# Reshaping a minibinder for Cas2

The target was the CRISPR-associated endoribonuclease Cas2 from Actinomycetes.

Target sequence: MWCVVMFDLPVETKMERRAATQFRDLLLDQGFMMVQFSVYARYTPTLGGNRSSIEFIKKNIPAKGKVRILNLSDHQWTQSFHSYDSQIGNPNDGPTAPGALTLF

The site combined a helix carrying Arg24, Asp25, Leu28 and Asp29 with a largely nonpolar stretch of strands displaying Trp2, Met33, Met34, Val35 and Tyr43. Against it sat an 81-residue minibinder with three helices.

Starting binder: MTEDERLALLLFEEFRGKAPRKVEREVRVAERMVEAARRAGSPAAEAFYRRSLELFRKVAAMVEEYDAKYGNPAGPDDDAQ

All structures and binding effects here were computed rather than measured. Each mutant was built from and compared with the reference, meaning the best design up to that point.

Mutant 1 combined E5A, R25A and F56Y. Binder Glu5 had no steady partner, Arg25 formed a salt bridge with target Asp29, and Phe56 lay against target Leu28 and Met33. The prediction flagged it as probably looser than the reference. Tyr56 kept the ring's contacts, but neither alanine engaged the target. The lost salt bridge was a plausible cause, though it was not tested alone.

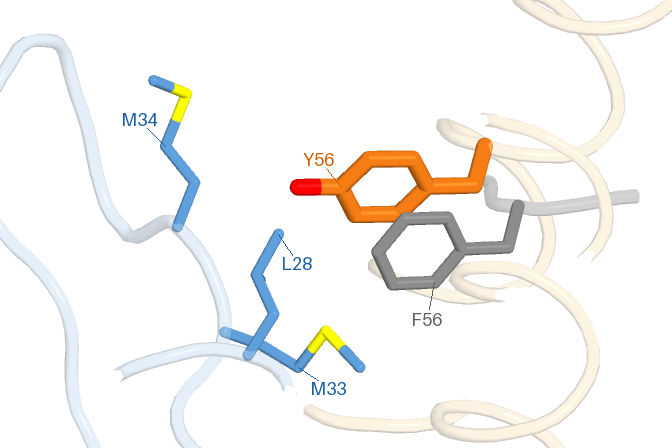
F56Y beside target Leu28, Met33 and Met34, with the old side chain gray, the new one orange and target residues blue. These views use one predicted model apiece and draw its polar contacts as dashes; the description keeps to bonds found in a majority of the models.

Mutant 2, L55S, replaced a helix 3 leucine that rested on target Met33. Predicted affinity declined. Serine made no lasting contact and the binder shifted, suggesting that a small polar group could not cover the methionine as leucine had.

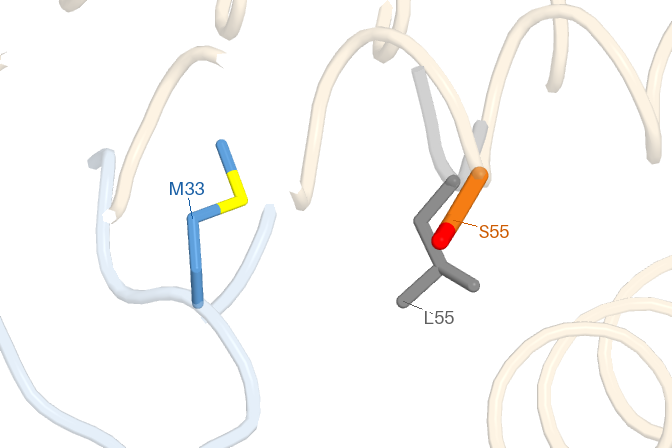
L55S beside target Met33.

Mutant 3 carried E14Q, K18A and Y49E. Binder Glu14 and Lys18 paired with target Arg24 and Asp25, respectively, while Tyr49 hydrogen-bonded to the target backbone at Gly31 and Tyr43. The computed result was a far looser binder. No reliable placement emerged, so blame was uncertain, but putting a charge where an aromatic ring had packed may have been costly.

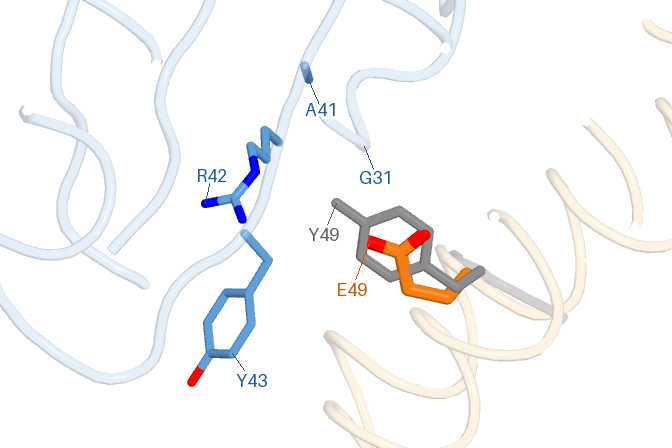
Y49E laid onto the reference pose, with target Gly31, Ala41, Arg42 and Tyr43.

Mutant 4 carried E14D, S42L and F48V. Binder Glu14 paired with target Arg24, Ser42 touched target Tyr43, and Phe48 nestled among target Trp2, Met33, Val35, Ala41 and Trp77. It was expected to grip far more loosely than the reference. Its position on Cas2 was left uncertain. Valine may have underfilled the phenylalanine's pocket, although the other replacements could have contributed.

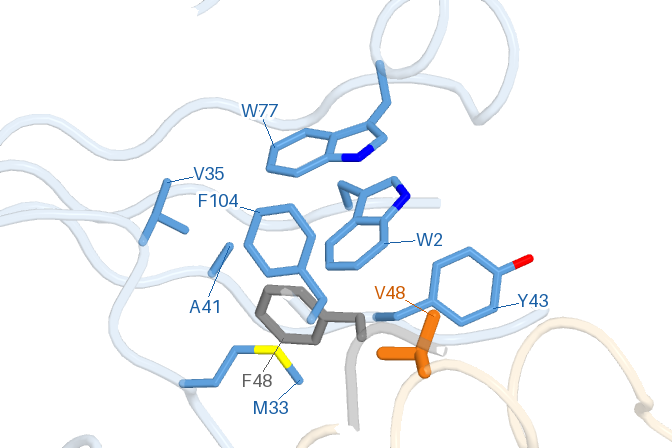
F48V among target residues including Trp2, Met33, Val35, Ala41 and Trp77.

Mutant 5 made E14Q alone, at a helix 1 glutamate that bridged to target Arg24 but sat near the like-charged target Asp25. The predicted verdict was no change. Glutamine still leaned on the arginine and hydrogen-bonded to the aspartate, so lost attraction and relieved repulsion may have cancelled.

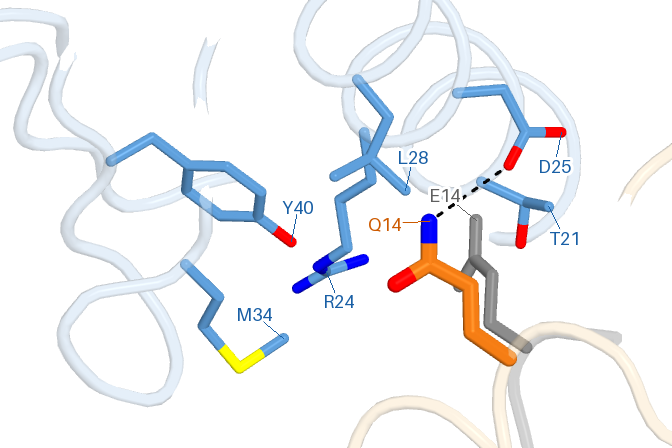
E14Q with nearby target residues, including Arg24 and Asp25.

Mutant 6, L7F, enlarged a helix 1 leucine touching target Met34 and Val35. This left a weaker binder in the prediction. The ring met target Val35, Gln36 and Tyr84, the pose moved, and binder Lys18 lost its salt bridge. In this reference, fitting the ring apparently cost contacts elsewhere.

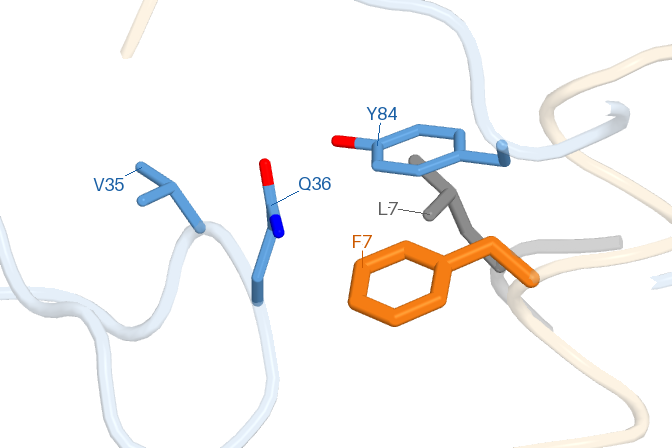
L7F with target Val35, Gln36 and Tyr84, the old binder laid onto the new pose.

Mutant 7, E5F, changed a helix 1 residue with no regular target contact. It was flagged as probably indistinguishable from the reference in modelled binding. Phenylalanine found no steady partner either, which likely explained the indifference.

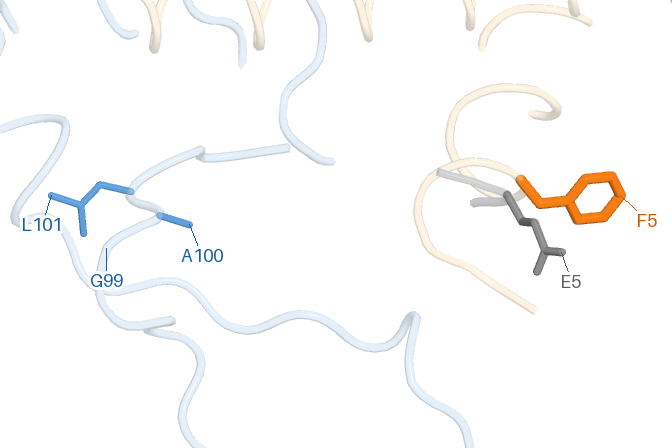
E5F with target Gly99, Ala100 and Leu101.

Mutant 8, A45L, replaced a helix 3 alanine lying against target Trp2 and Tyr43. Computed affinity fell steeply. The binder could no longer be placed with confidence, suggesting that there was room for a methyl group but not for leucine.

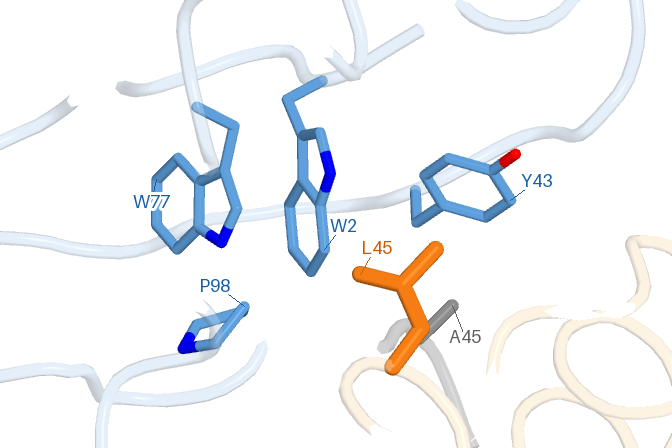
A45L with target Trp2, Tyr43, Trp77 and Pro98.

Mutant 9 combined E5L, L11F and R25N. Binder Glu5 was free, Leu11 touched target Met34, and Arg25 paired with target Asp29. The replacements were predicted to make a looser binder. Phe11 met target Gln36 instead, Asn25 only grazed the target helix, and the shifted binder also lost Glu14's salt bridge. Either the larger ring or the missing positive charge could have been responsible.

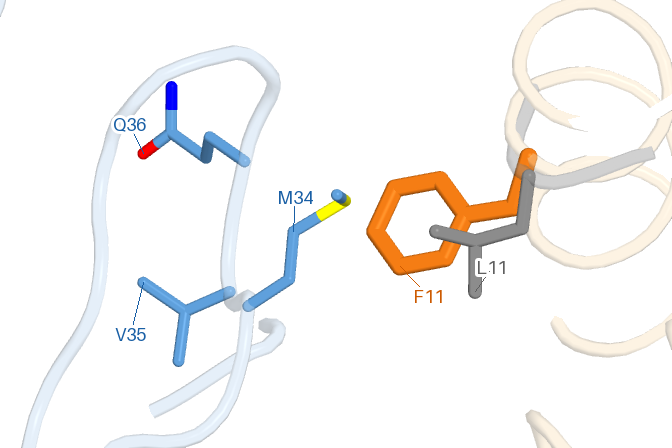
L11F with target Met34, Val35 and Gln36, the old binder laid onto the new pose.

Mutant 10, E14L, returned to the glutamate beside target Arg24 and Asp25. It was expected to grip more tightly, and became the reference. Leucine settled against target Thr21 and Arg24. Since glutamine had also removed the charge without benefit, the gain probably came from nonpolar packing, for which arginine's hydrocarbon stem offers a surface.

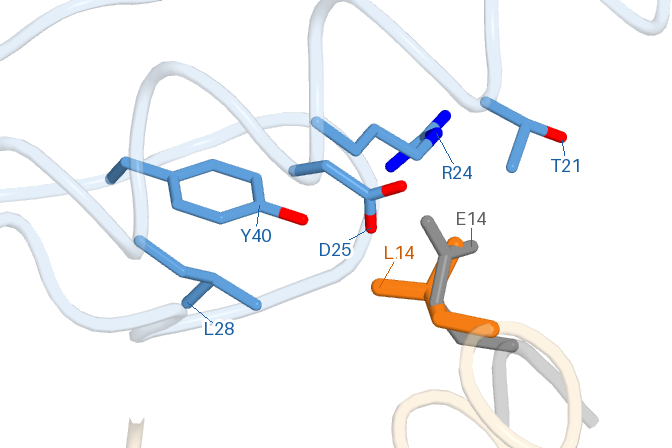
E14L with target residues including Thr21, Arg24 and Asp25.

Mutant 11, E26K, reversed the charge of a helix 2 glutamate that touched target Leu28 close to target Asp29. The computed verdict was improvement, and the replacement was carried forward. Lysine kept the leucine contact and formed salt bridges with target Asp25 and Asp29, apparently turning repulsion into attraction.

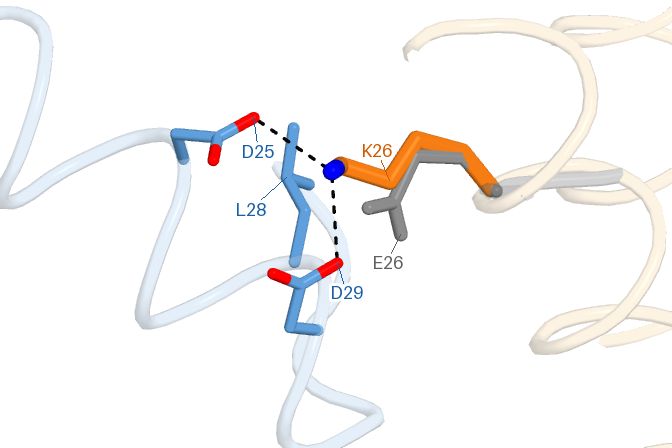
E26K with target Asp25, Leu28 and Asp29, the old binder laid onto the new pose.

Mutant 12 carried T2Y, K22Y and Y49F. In this reference, binder Thr2 had no steady contact, Lys22 paired with target Asp25, and Tyr49 bonded to the target backbone. The trio left a far weaker predicted binder. The pose shifted, Tyr2 only brushed the target, and Tyr22 offered a hydrogen bond in place of the salt bridge. Phe49 still packed but lost the backbone bonds. Its missing hydroxyl was a reasonable suspect, as was the lost charge.

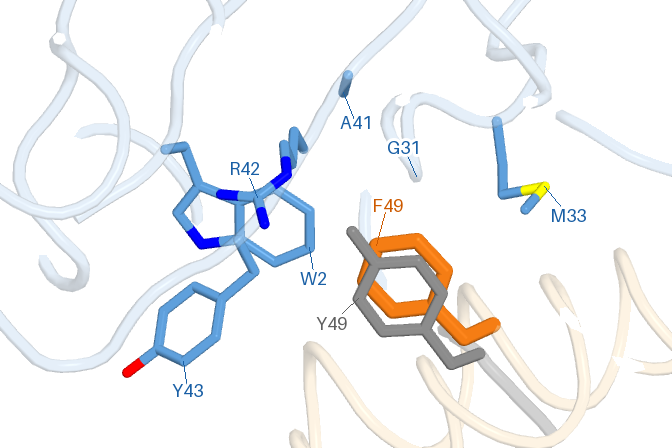
Y49F with target residues including Gly31, Met33 and Tyr43.

Mutant 13 combined L10N, V29I and A36L. Binder Leu10 lay on target Met34 and Phe37, while on helix 2 Val29 scarcely reached the target and Ala36 made no steady contact. The prediction flagged it as probably tighter, and it became the reference. In an adjusted pose, Asn10 hydrogen-bonded to target Arg24, Ile29 reached target Asp29 and Met33, and Leu36 covered target Tyr43 and Pro45. Both polar bonding and filled gaps may have helped, but no single replacement could be credited.

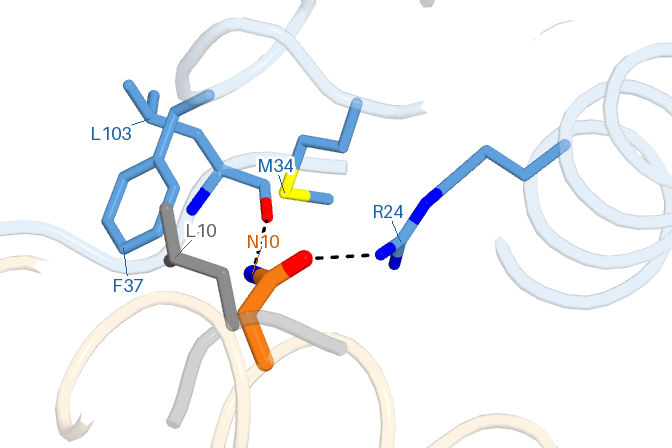
L10N with target Arg24, Met34, Phe37 and Leu103.

Mutant 14 carried R6I, L7F and K26Y. Binder Arg6 touched target Phe37, Leu7 touched target Met34, Gln36 and Phe37, and Lys26 bridged target Asp25 and Asp29. Predicted affinity dropped sharply. Ile6 and Phe7 kept the same partners, whereas Tyr26 hydrogen-bonded to target Asp25 with no salt bridges. Losing the lysine's charge seemed the likeliest cause, though it was not isolated.

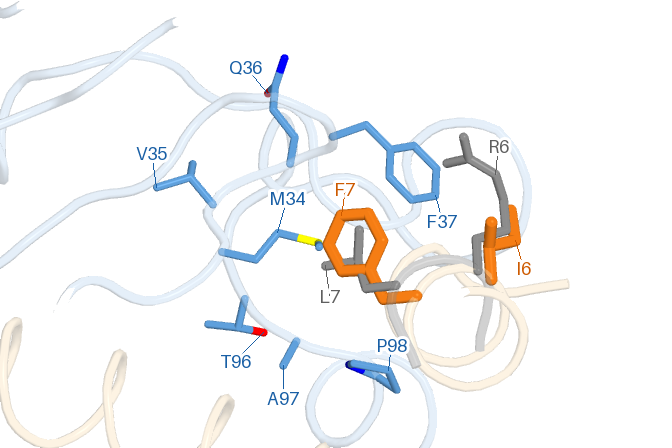
L7F and R6I with target residues including Met34, Gln36 and Phe37.

Mutant 15, F48W, enlarged the helix 3 ring seated among target Trp2, Met33, Val35 and Ala41. The modelled binder was looser than the reference. Tryptophan reached target Trp77 but left Val35, and binder Ile29 came away from target Met33. Together with the valine in mutant 4, this hinted at a pocket sized for phenylalanine.

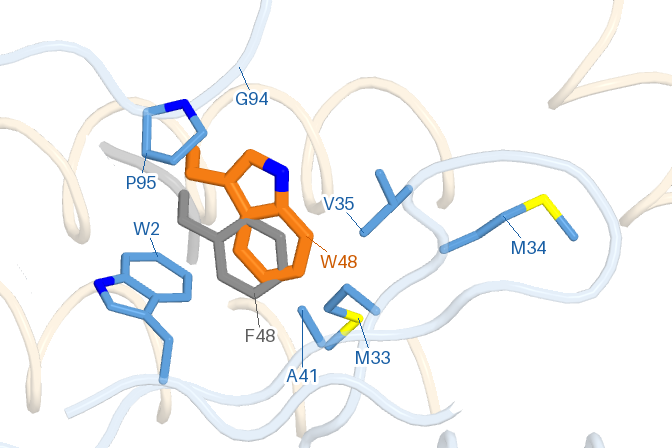
F48W with target residues including Trp2, Met33, Val35 and Ala41.

Mutant 16, L7M, replaced the leucine on target Met34, Gln36 and Phe37. It was expected to hold about as tightly as the reference. Methionine retained only target Met34, but gains elsewhere, including a salt bridge from binder Lys22 to target Asp25, may have compensated.

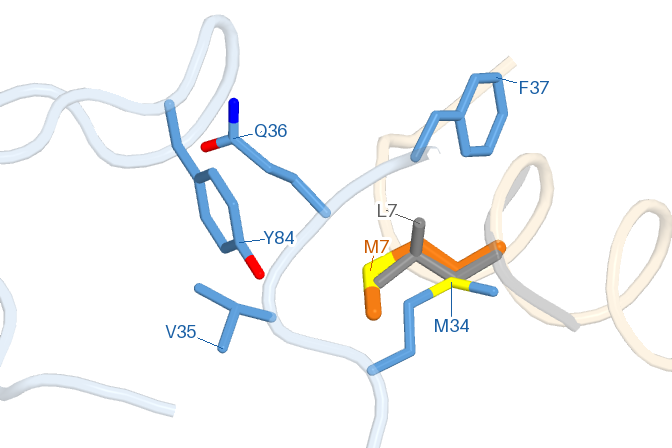
L7M with target residues including Met34, Gln36 and Phe37.

Mutant 17 made A45L in the newer reference, where the alanine still faced target Trp2 and Tyr43. The predicted verdict was severe impairment. Leucine touched the same rings, but the binder moved and its Leu36 and Ala40 lost target Tyr43. The extra bulk probably wedged the surfaces apart, consistent with mutant 8.

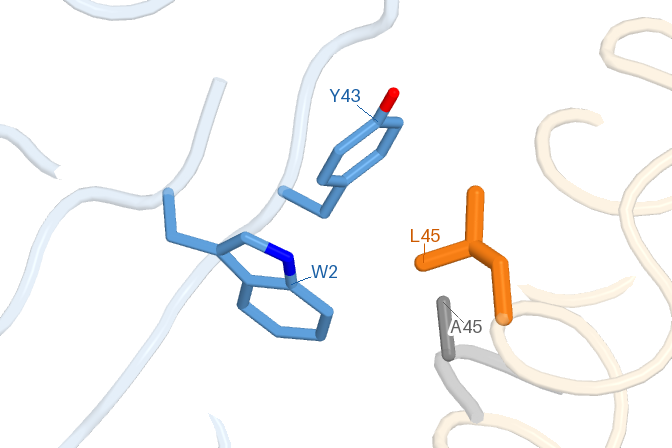
A45L beside target Trp2 and Tyr43.

Mutant 18, L7Y, again changed the leucine against target Met34, Gln36 and Phe37. It left an about equally good binder in the prediction, so leucine stayed. Tyrosine kept all those partners. This reference's pose seemed to accommodate a ring more readily than the starting pose had in mutant 6.

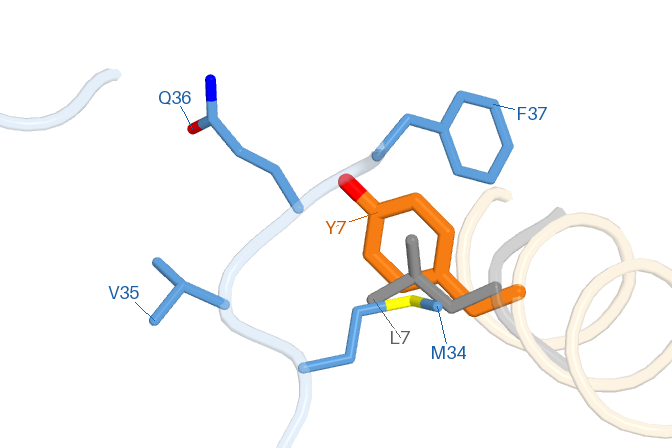
L7Y with target Met34, Val35, Gln36 and Phe37.

The best design overall was mutant 13, carrying L10N, E14L, E26K, V29I and A36L. It was predicted to bind far better than the starting design, with a confidently modelled interface.

Final binder: MTEDERLALNLFELFRGKAPRKVERKVRIAERMVELARRAGSPAAEAFYRRSLELFRKVAAMVEEYDAKYGNPAGPDDDAQ

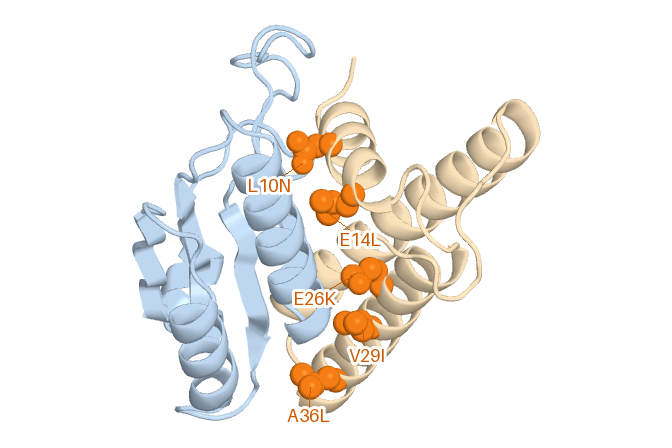
The final complex, with Cas2 pale blue, the binder pale orange and side chains that differ from the start as orange spheres.

On the Cas2 strands, the predictions favored a closely fitted binder helix 3: a small alanine at 45, phenylalanine at 48, leucine over serine at 55, and probably tyrosine at 49 for its bonds to the target backbone. Facing target Asp25 and Asp29, they favored positive charge, most clearly lysine at binder position 26 and more tentatively arginine at 25. Beside target Arg24, leucine at 14 did better than glutamate or glutamine. Asparagine at 10, isoleucine at 29 and leucine at 36 were favored as a set.

Binder position 5 seemed to matter little, and position 7 accepted methionine or tyrosine in the final design without gain. The predictions argued against extra bulk at 45, resizing the ring at 48, and placing negative charge opposite the target's aspartates.